Biochemist: The target is a DUF6894 domain-containing protein from Microvirga, or possibly one domain of it: MPLYFLHIRNGDKLEIDPDGMELPDQDAALIEALKVARELLDEVADLGRDAVIEIADGTGETVLTVPFSDAVRPH

The starting binder is a nanobody, numbered sequentially along its chain: QLQLVESGGGLVQAGGSLRLSCTASGSEFIMGWFRQGPGKEREFVASIGRFFGSTYYVDSVKGRFTISRDNAKNTLYLQMNSLKSEDTAVYYCAASGNTPYEDYDHWGKGTRVTVSS

Structure prediction before any mutation:
Amino acid sequence: MPLYFLHIRNGDKLEIDPDGMELPDQDAALIEALKVARELLDEVADLGRDAVIEIADGTGETVLTVPFSDAVRPH
Amino acid sequence: QLQLVESGGGLVQAGGSLRLSCTASGSEFIMGWFRQGPGKEREFVASIGRFFGSTYYVDSVKGRFTISRDNAKNTLYLQMNSLKSEDTAVYYCAASGNTPYEDYDHWGKGTRVTVSS
Repeated sequence: MPLYFLHIRNGDKLEIDPDGMELPDQDAALIEALKVARELLDEVADLGRDAVIEIADGTGETVLTVPFSDAVRPH
Repeated sequence: QLQLVESGGGLVQAGGSLRLSCTASGSEFIMGWFRQGPGKEREFVASIGRFFGSTYYVDSVKGRFTISRDNAKNTLYLQMNSLKSEDTAVYYCAASGNTPYEDYDHWGKGTRVTVSS
């Protein structure tokens, strides 16, 4: 399975996901990023409102960007 | 405004240990320690991320210093073991780095560490 990294960005500040996660595709990576964002909402609210998860693939290319604000939306 | 207050500095014999603390007035992303020795420029010592806990060290302190943080207390720590005279410096807490190593936005006033031979 492909490796995806769920980096956390707040403006110019980026915290690298050092391990990544084996997930079947980008749709699975998006679902996982939303789950992580929900778990971290209170932590991120203290830091700033514009934080995102940058989902990168094994080449280091950002393939999706998920605002933490999307984690509060029911689908 | 964000405030960073260091403590734990002092005089210690070579081979000894000290633990530095830094209390932040709010939550911070990447935090780190820098130091400035007599007649030297400030240099990076160690940093730690908020969410993944990734740690970074300058080579001269690897295996001797351990950085950690307590997010619930907004507190950053530096455990310094096997201290050497070359570790003598003012140690500064820093917050909100653009990278683990540089471009930190906020700085404390520092705490002095003196290692006697």

How does it sit on the target?

Structural biologist: Every structure and outcome here is a computer prediction, untested by experiment. The nanobody lies along the target strand running from Lys13 to Glu15. Its Arg50, Phe51 and Phe52 make backbone hydrogen bonds to Glu15, and its Phe29 and Phe51 rest against the target's Ile8 and Leu47. Salt bridges join binder Arg50 to target Glu43, and binder Asp105 to target Lys13.

Biochemist: The first round puts tyrosine in place of the binder's Ile30. What happens?

Structural biologist: Ile30 only grazes the target's Leu14. With tyrosine, predicted affinity rises sharply, making this the best design so far. The ring lies against target Glu15 and hydrogen-bonds to the Ile16 backbone, probably anchoring a stretch that isoleucine cannot reach. Binder Glu28 also pairs with target Lys13, and binder Gly97 bonds to the Leu14 backbone, although the salt bridge to Glu43 is lost.

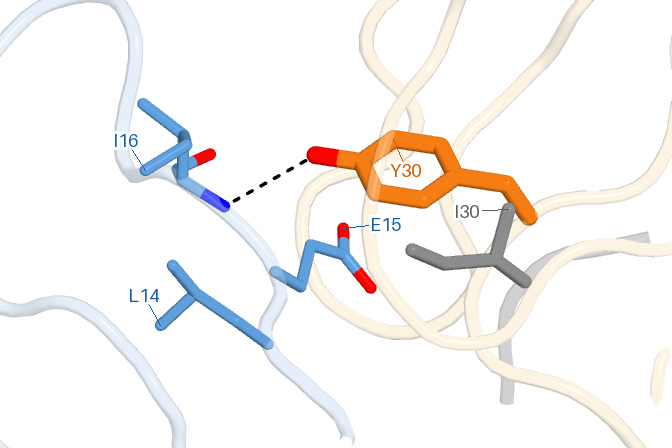
Tyrosine in place of Ile30 near Leu14, Glu15 and Ile16, with the old side chain gray, the new one orange and target residues blue. Each close-up shows one of several predicted models, with close polar atoms joined by dashes; some don't hold up in repeat predictions, and the text doesn't count them.

Biochemist: What about proline in place of Arg50?

Structural biologist: Arg50 now bonds to the target's Glu15 and Glu43 and forms a salt bridge with Asp46. Proline ranks worse. It touches Glu15 but makes none of those bonds, as might be expected of a residue with neither a backbone NH nor a charge.

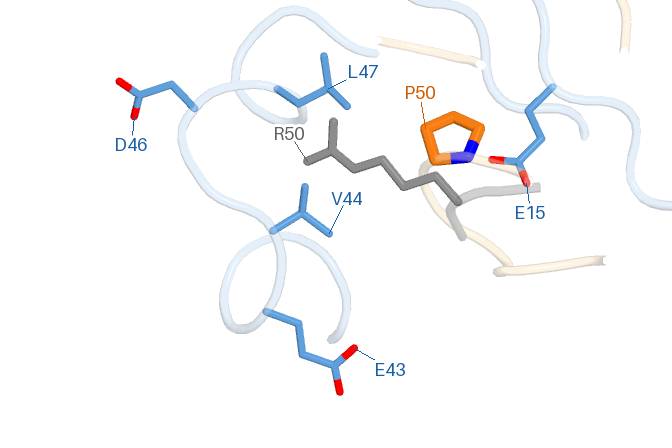
Proline in place of Arg50, with target Glu15, Glu43 and Asp46.

Biochemist: And leucine in place of Phe52?

Structural biologist: Phe52 contacts the target's Ile8, Glu15, Ile16 and Asp17. The calculation favors leucine, so it is carried forward. It keeps all those partners except Ile16, and binder Tyr56 now meets target Pro18. A smaller hydrophobic side chain may let the loop settle more comfortably.

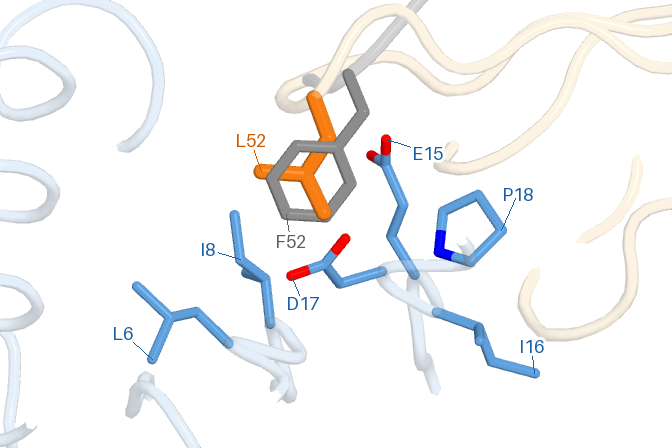
Leucine in place of Phe52, with target Ile8, Glu15, Ile16 and Asp17.

Biochemist: How does phenylalanine fare in place of Tyr30?

Structural biologist: Tyr30 rests on target Glu15 and bonds to the Ile16 backbone. The variant is far less likely to bind, by the model, and has no reliable placement on the target. Only the hydroxyl is removed, which suggests that its hydrogen bond matters greatly.

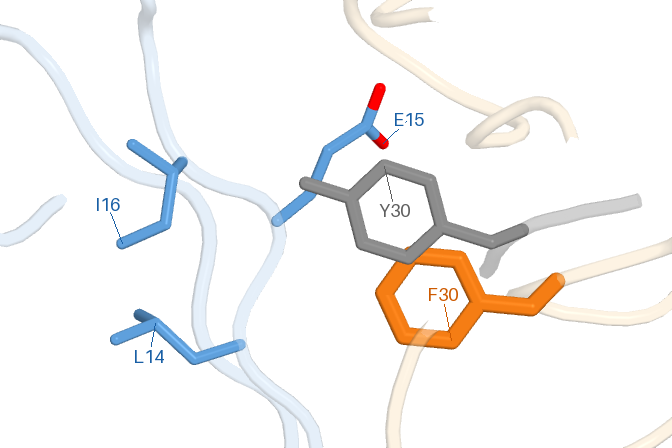
Phenylalanine in place of Tyr30, beside target Leu14, Glu15 and Ile16.

Biochemist: Suppose glutamate goes in place of Arg50?

Structural biologist: The arginine's target partners, Glu15, Glu43 and Asp46, are all acidic. Predicted affinity falls steeply, and no dependable binding arrangement emerges. Repulsion between like charges is the likely cause.

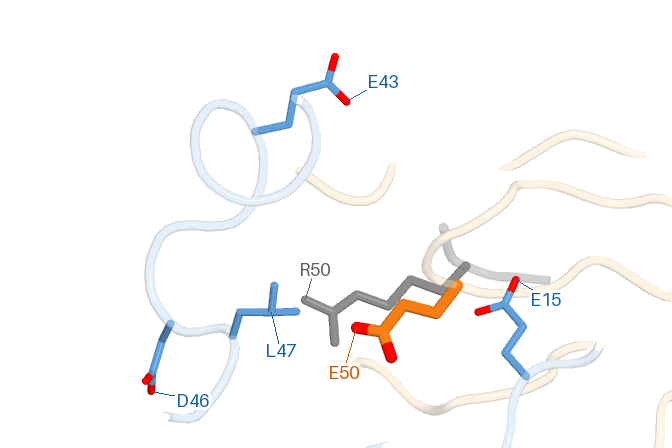
Glutamate in place of Arg50, among target Glu15, Glu43 and Asp46.

Biochemist: What does tyrosine do in place of Phe51?

Structural biologist: Phe51 sits among the target's Ile8, Leu40, Val44 and Leu47, and also touches Glu15 and Glu43. Tyrosine ranks far worse. It gains a hydrogen bond to Asp46 but stops packing against both glutamates, and binder Arg50 loses its bond to Glu43. This largely hydrophobic pocket seems to accept a hydroxyl only at the expense of nearby contacts.

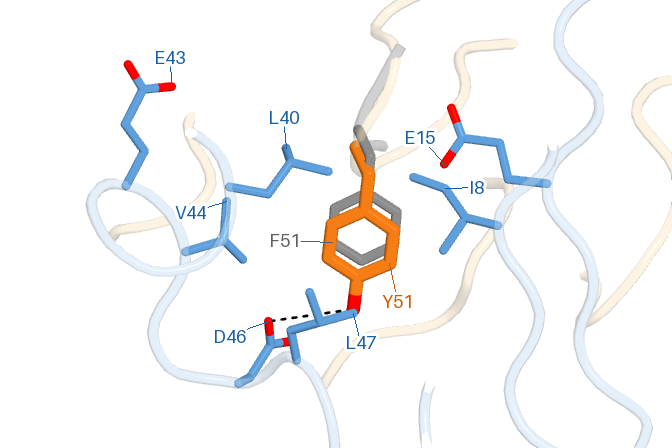
Tyrosine in place of Phe51, with target Ile8, Val44, Asp46 and Leu47.

Biochemist: The next round has aspartate in place of Asn98. How does it go?

Structural biologist: Asn98 just brushes the target's Asp12 and Leu14. The swap is strongly disfavored by the calculation. Aspartate hardly reaches target Lys13, while binder Glu28 loses its salt bridge to that lysine and Gly97 its bond to Leu14. An extra negative charge near Asp12 may displace the loop.

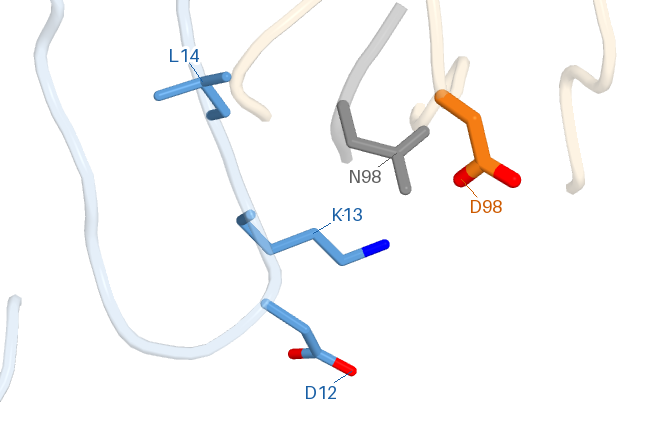
Aspartate in place of Asn98, near target Asp12, Lys13 and Leu14.

Biochemist: And tyrosine in place of that same Asn98?

Structural biologist: Again the residue being replaced only skims target Asp12 and Leu14. This design is expected to be a much weaker binder, and its position on the target is uncertain. There may be too little room for a ring, but no contacts are available to confirm that.

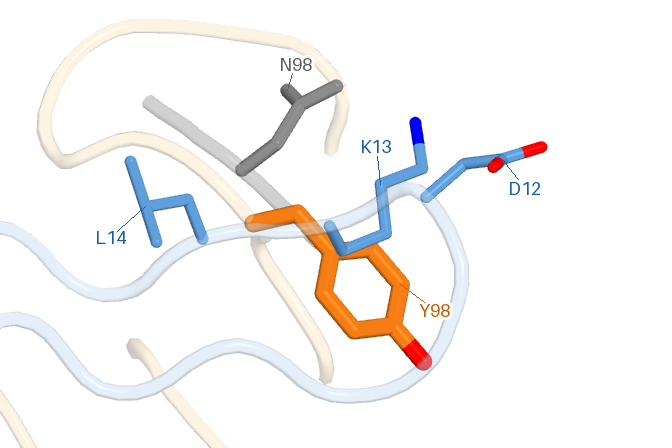
Tyrosine in place of Asn98, near target Asp12, Lys13 and Leu14.

Biochemist: What about two swaps together, tyrosine in place of Ser54 and asparagine in place of Thr99?

Structural biologist: Ser54 touches the target's Pro18, and Thr99 has no lasting contact. The pair ranks better, and both join the best design so far. Tyr54 hydrogen-bonds to target Asp17 and lies over Pro18 and Asp19, while Asn99 grazes Leu14. Wider coverage of that target loop could help, but neither swap can be credited alone.

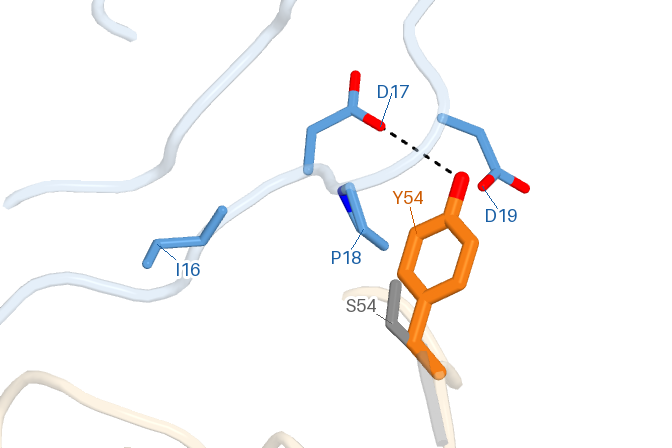
Tyrosine in place of Ser54, with target Asp17, Pro18 and Asp19.

Biochemist: How does asparagine do in place of Phe51?

Structural biologist: The ring fills the space between target Ile8, Val44 and Leu47. Without it, predicted affinity falls a long way. Asparagine adds a hydrogen bond to Glu15 and touches Ile8 and Leu40, but lets go of Val44 and Leu47. A polar bond apparently cannot repay the lost hydrophobic packing.

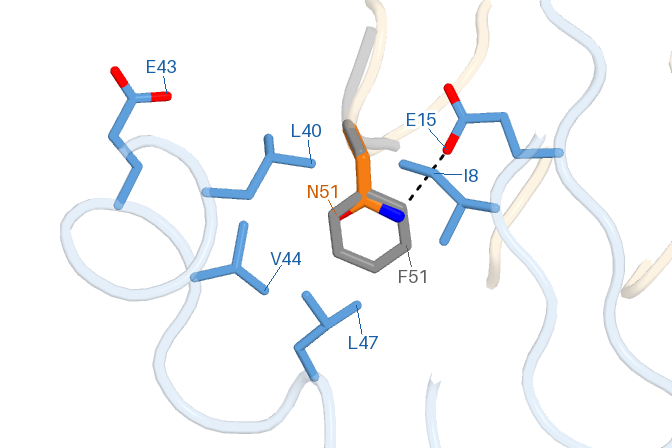
Asparagine in place of Phe51, with target Ile8, Glu15, Val44 and Leu47.

Biochemist: And tyrosine in place of Gly49?

Structural biologist: Gly49 makes only glancing contact with target Glu15. The variant ranks far worse, and the model cannot place it with confidence. A bulky ring here probably crowds the neighboring residues that hold Glu15.

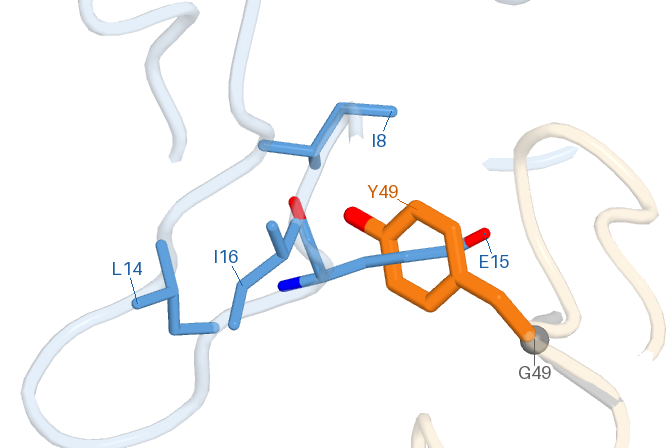
Tyrosine in place of Gly49, laid onto the earlier design's pose, with target Ile8, Leu14, Glu15 and Ile16.

Biochemist: What follows from leucine in place of Phe29?

Structural biologist: Phe29 spans the target's Ile8, Lys13, Leu14, Glu15 and Leu47. By the model, leucine makes binding much less likely. It no longer reaches Ile8, and binder Phe51 stops packing against Glu15. The longer, flat ring seems necessary to fill this space.

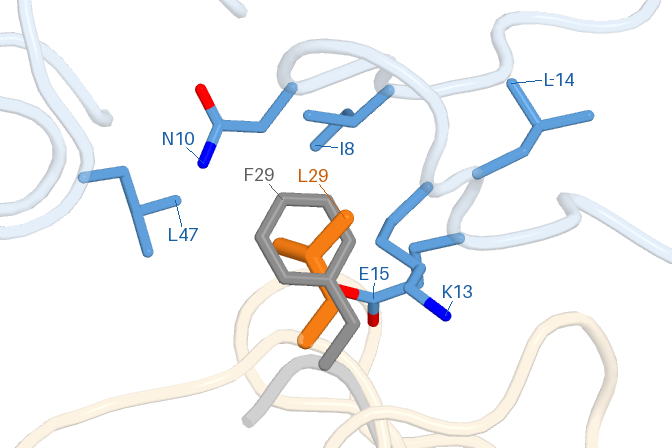
Leucine in place of Phe29, with target Ile8, Lys13, Glu15 and Leu47.

Biochemist: What if tyrosine in place of Phe51 comes with alanine in place of Gly97?

Structural biologist: Phe51 occupies the pocket by target Ile8, Val44 and Leu47, and Gly97 pairs backbone to backbone with Leu14. The calculation disfavors the combination. Alanine keeps that bond and adds contact with Lys13, while Tyr51 again bonds to Asp46 and binder Arg50 again loses Glu43. The drop is smaller than with tyrosine alone, but positions 54 and 99 also differ from that round, so alanine may not be the reason.

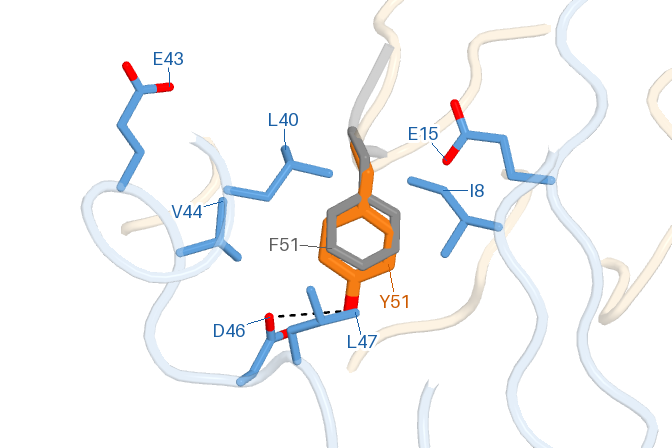
Tyrosine in place of Phe51, with target Ile8, Glu43, Asp46 and Leu47.

Biochemist: How about asparagine in place of Tyr54?

Structural biologist: Tyr54 contacts the target's Asp17, Pro18 and Asp19. Predicted affinity is essentially unchanged, and tyrosine stays. Asparagine retains only Pro18, while binder Asn71 gains a hydrogen bond to target Glu43. Either the tyrosine's extra contacts count for little, or the new bond offsets their loss.

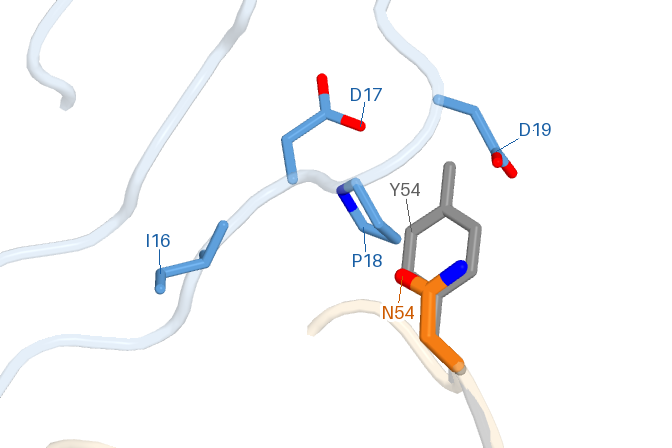
Asparagine in place of Tyr54, with target Asp17, Pro18 and Asp19.

Biochemist: Now take tryptophan in place of Phe29, with leucine in place of Tyr56.

Structural biologist: Phe29 lies against target Ile8, Leu47 and the Lys13 to Glu15 strand, and Tyr56 against Pro18. The result is expected to be a far weaker binder. Tryptophan keeps the old partners and adds the target's Arg9 and Asn10, whereas Leu56 makes no steady contact. An oversized ring, the lost Pro18 contact or both could be responsible.

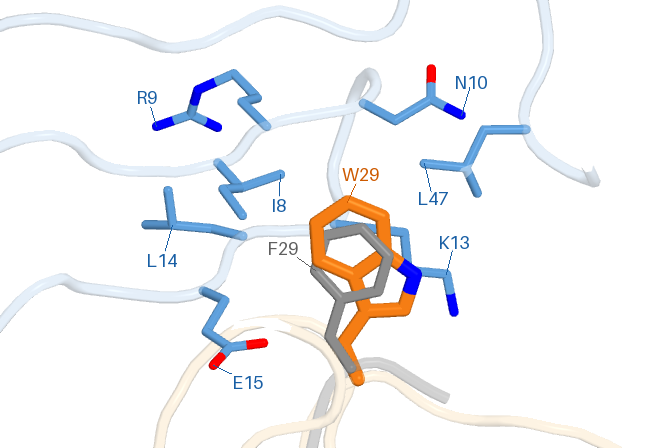
Tryptophan in place of Phe29, with target Ile8, Arg9, Asn10 and Leu47.

Biochemist: And leucine in place of Arg50?

Structural biologist: Arginine bonds to the target's Glu15, Glu43 and Asp46. Leucine ranks worse. It preserves the backbone bond to Glu15 and meets Val44 and Leu47, but gives up the other two partners. Hydrophobic contact seems a poor exchange for positive charge on this acidic rim.

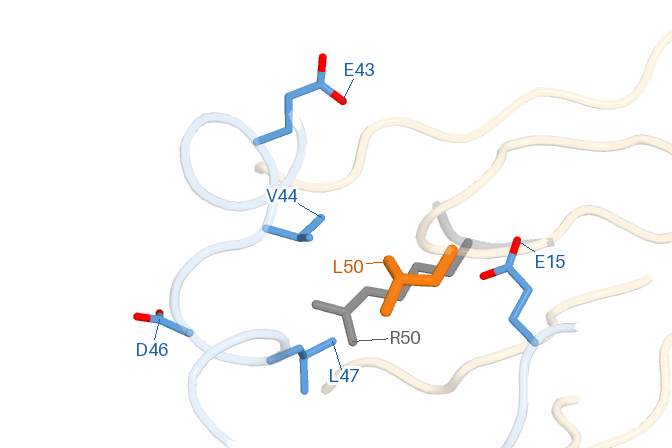
Leucine in place of Arg50, with target Glu43, Val44, Asp46 and Leu47.

Biochemist: What does tryptophan do in place of Tyr30?

Structural biologist: Tyr30 covers target Glu15 and bonds to the Ile16 backbone. Predicted affinity falls with tryptophan. It still covers Glu15, but its hydrogen bond goes to the Leu14 backbone. Keeping a donor may explain why it suffers less than phenylalanine, though tyrosine's donor appears better placed.

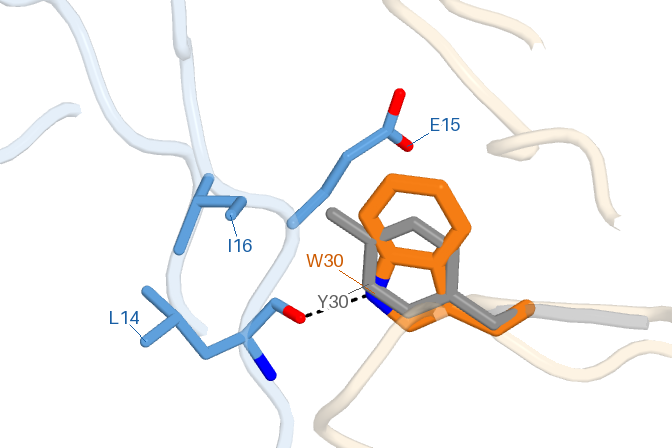
Tryptophan in place of Tyr30, beside target Leu14, Glu15 and Ile16.

Biochemist: Which design ranks best overall?

Structural biologist: The one carrying Tyr30, Leu52, Tyr54 and Asn99. It ranks far better than the start, and its interface is predicted with confidence. Its sequence is: QLQLVESGGGLVQAGGSLRLSCTASGSEFYMGWFRQGPGKEREFVASIGRFLGYTYYVDSVKGRFTISRDNAKNTLYLQMNSLKSEDTAVYYCAASGNNPYEDYDHWGKGTRVTVSS

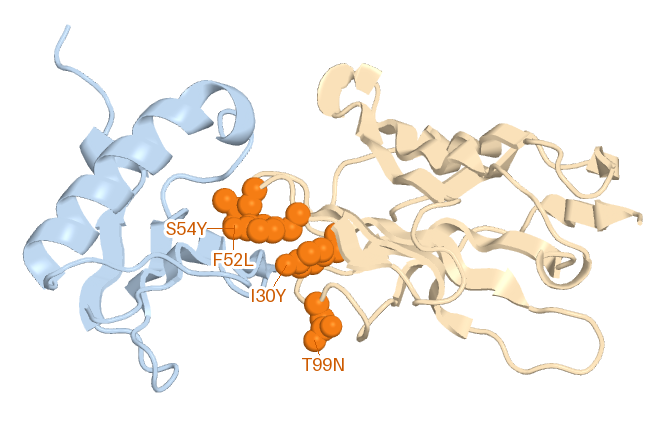
The whole final complex, with the target pale blue, the binder pale orange and side chains that differ from the start as orange spheres.

Biochemist: So what does this target want from a binder?

Structural biologist: The predictions favor a binder that holds the target's Glu15 through backbone hydrogen bonds from positions 50 to 52, and covers the hydrophobic patch around target Ile8 and Leu47 with phenylalanines at 29 and 51. They favor tyrosine at 30, whose hydroxyl reaches the target's Ile16 backbone, and arginine at 50, facing the acidic Glu43 and Asp46. Leucine is preferred to phenylalanine at 52, while 54 accepts tyrosine or asparagine about equally.

They disfavor polar groups at binder position 51, leucine at 29, losing or moving the hydrogen-bond donor at 30, and removing the charge at 50 or, above all, reversing it. Even lightly touching positions need care, since tyrosine at 49 and tyrosine or aspartate at 98 all sharply lower predicted affinity.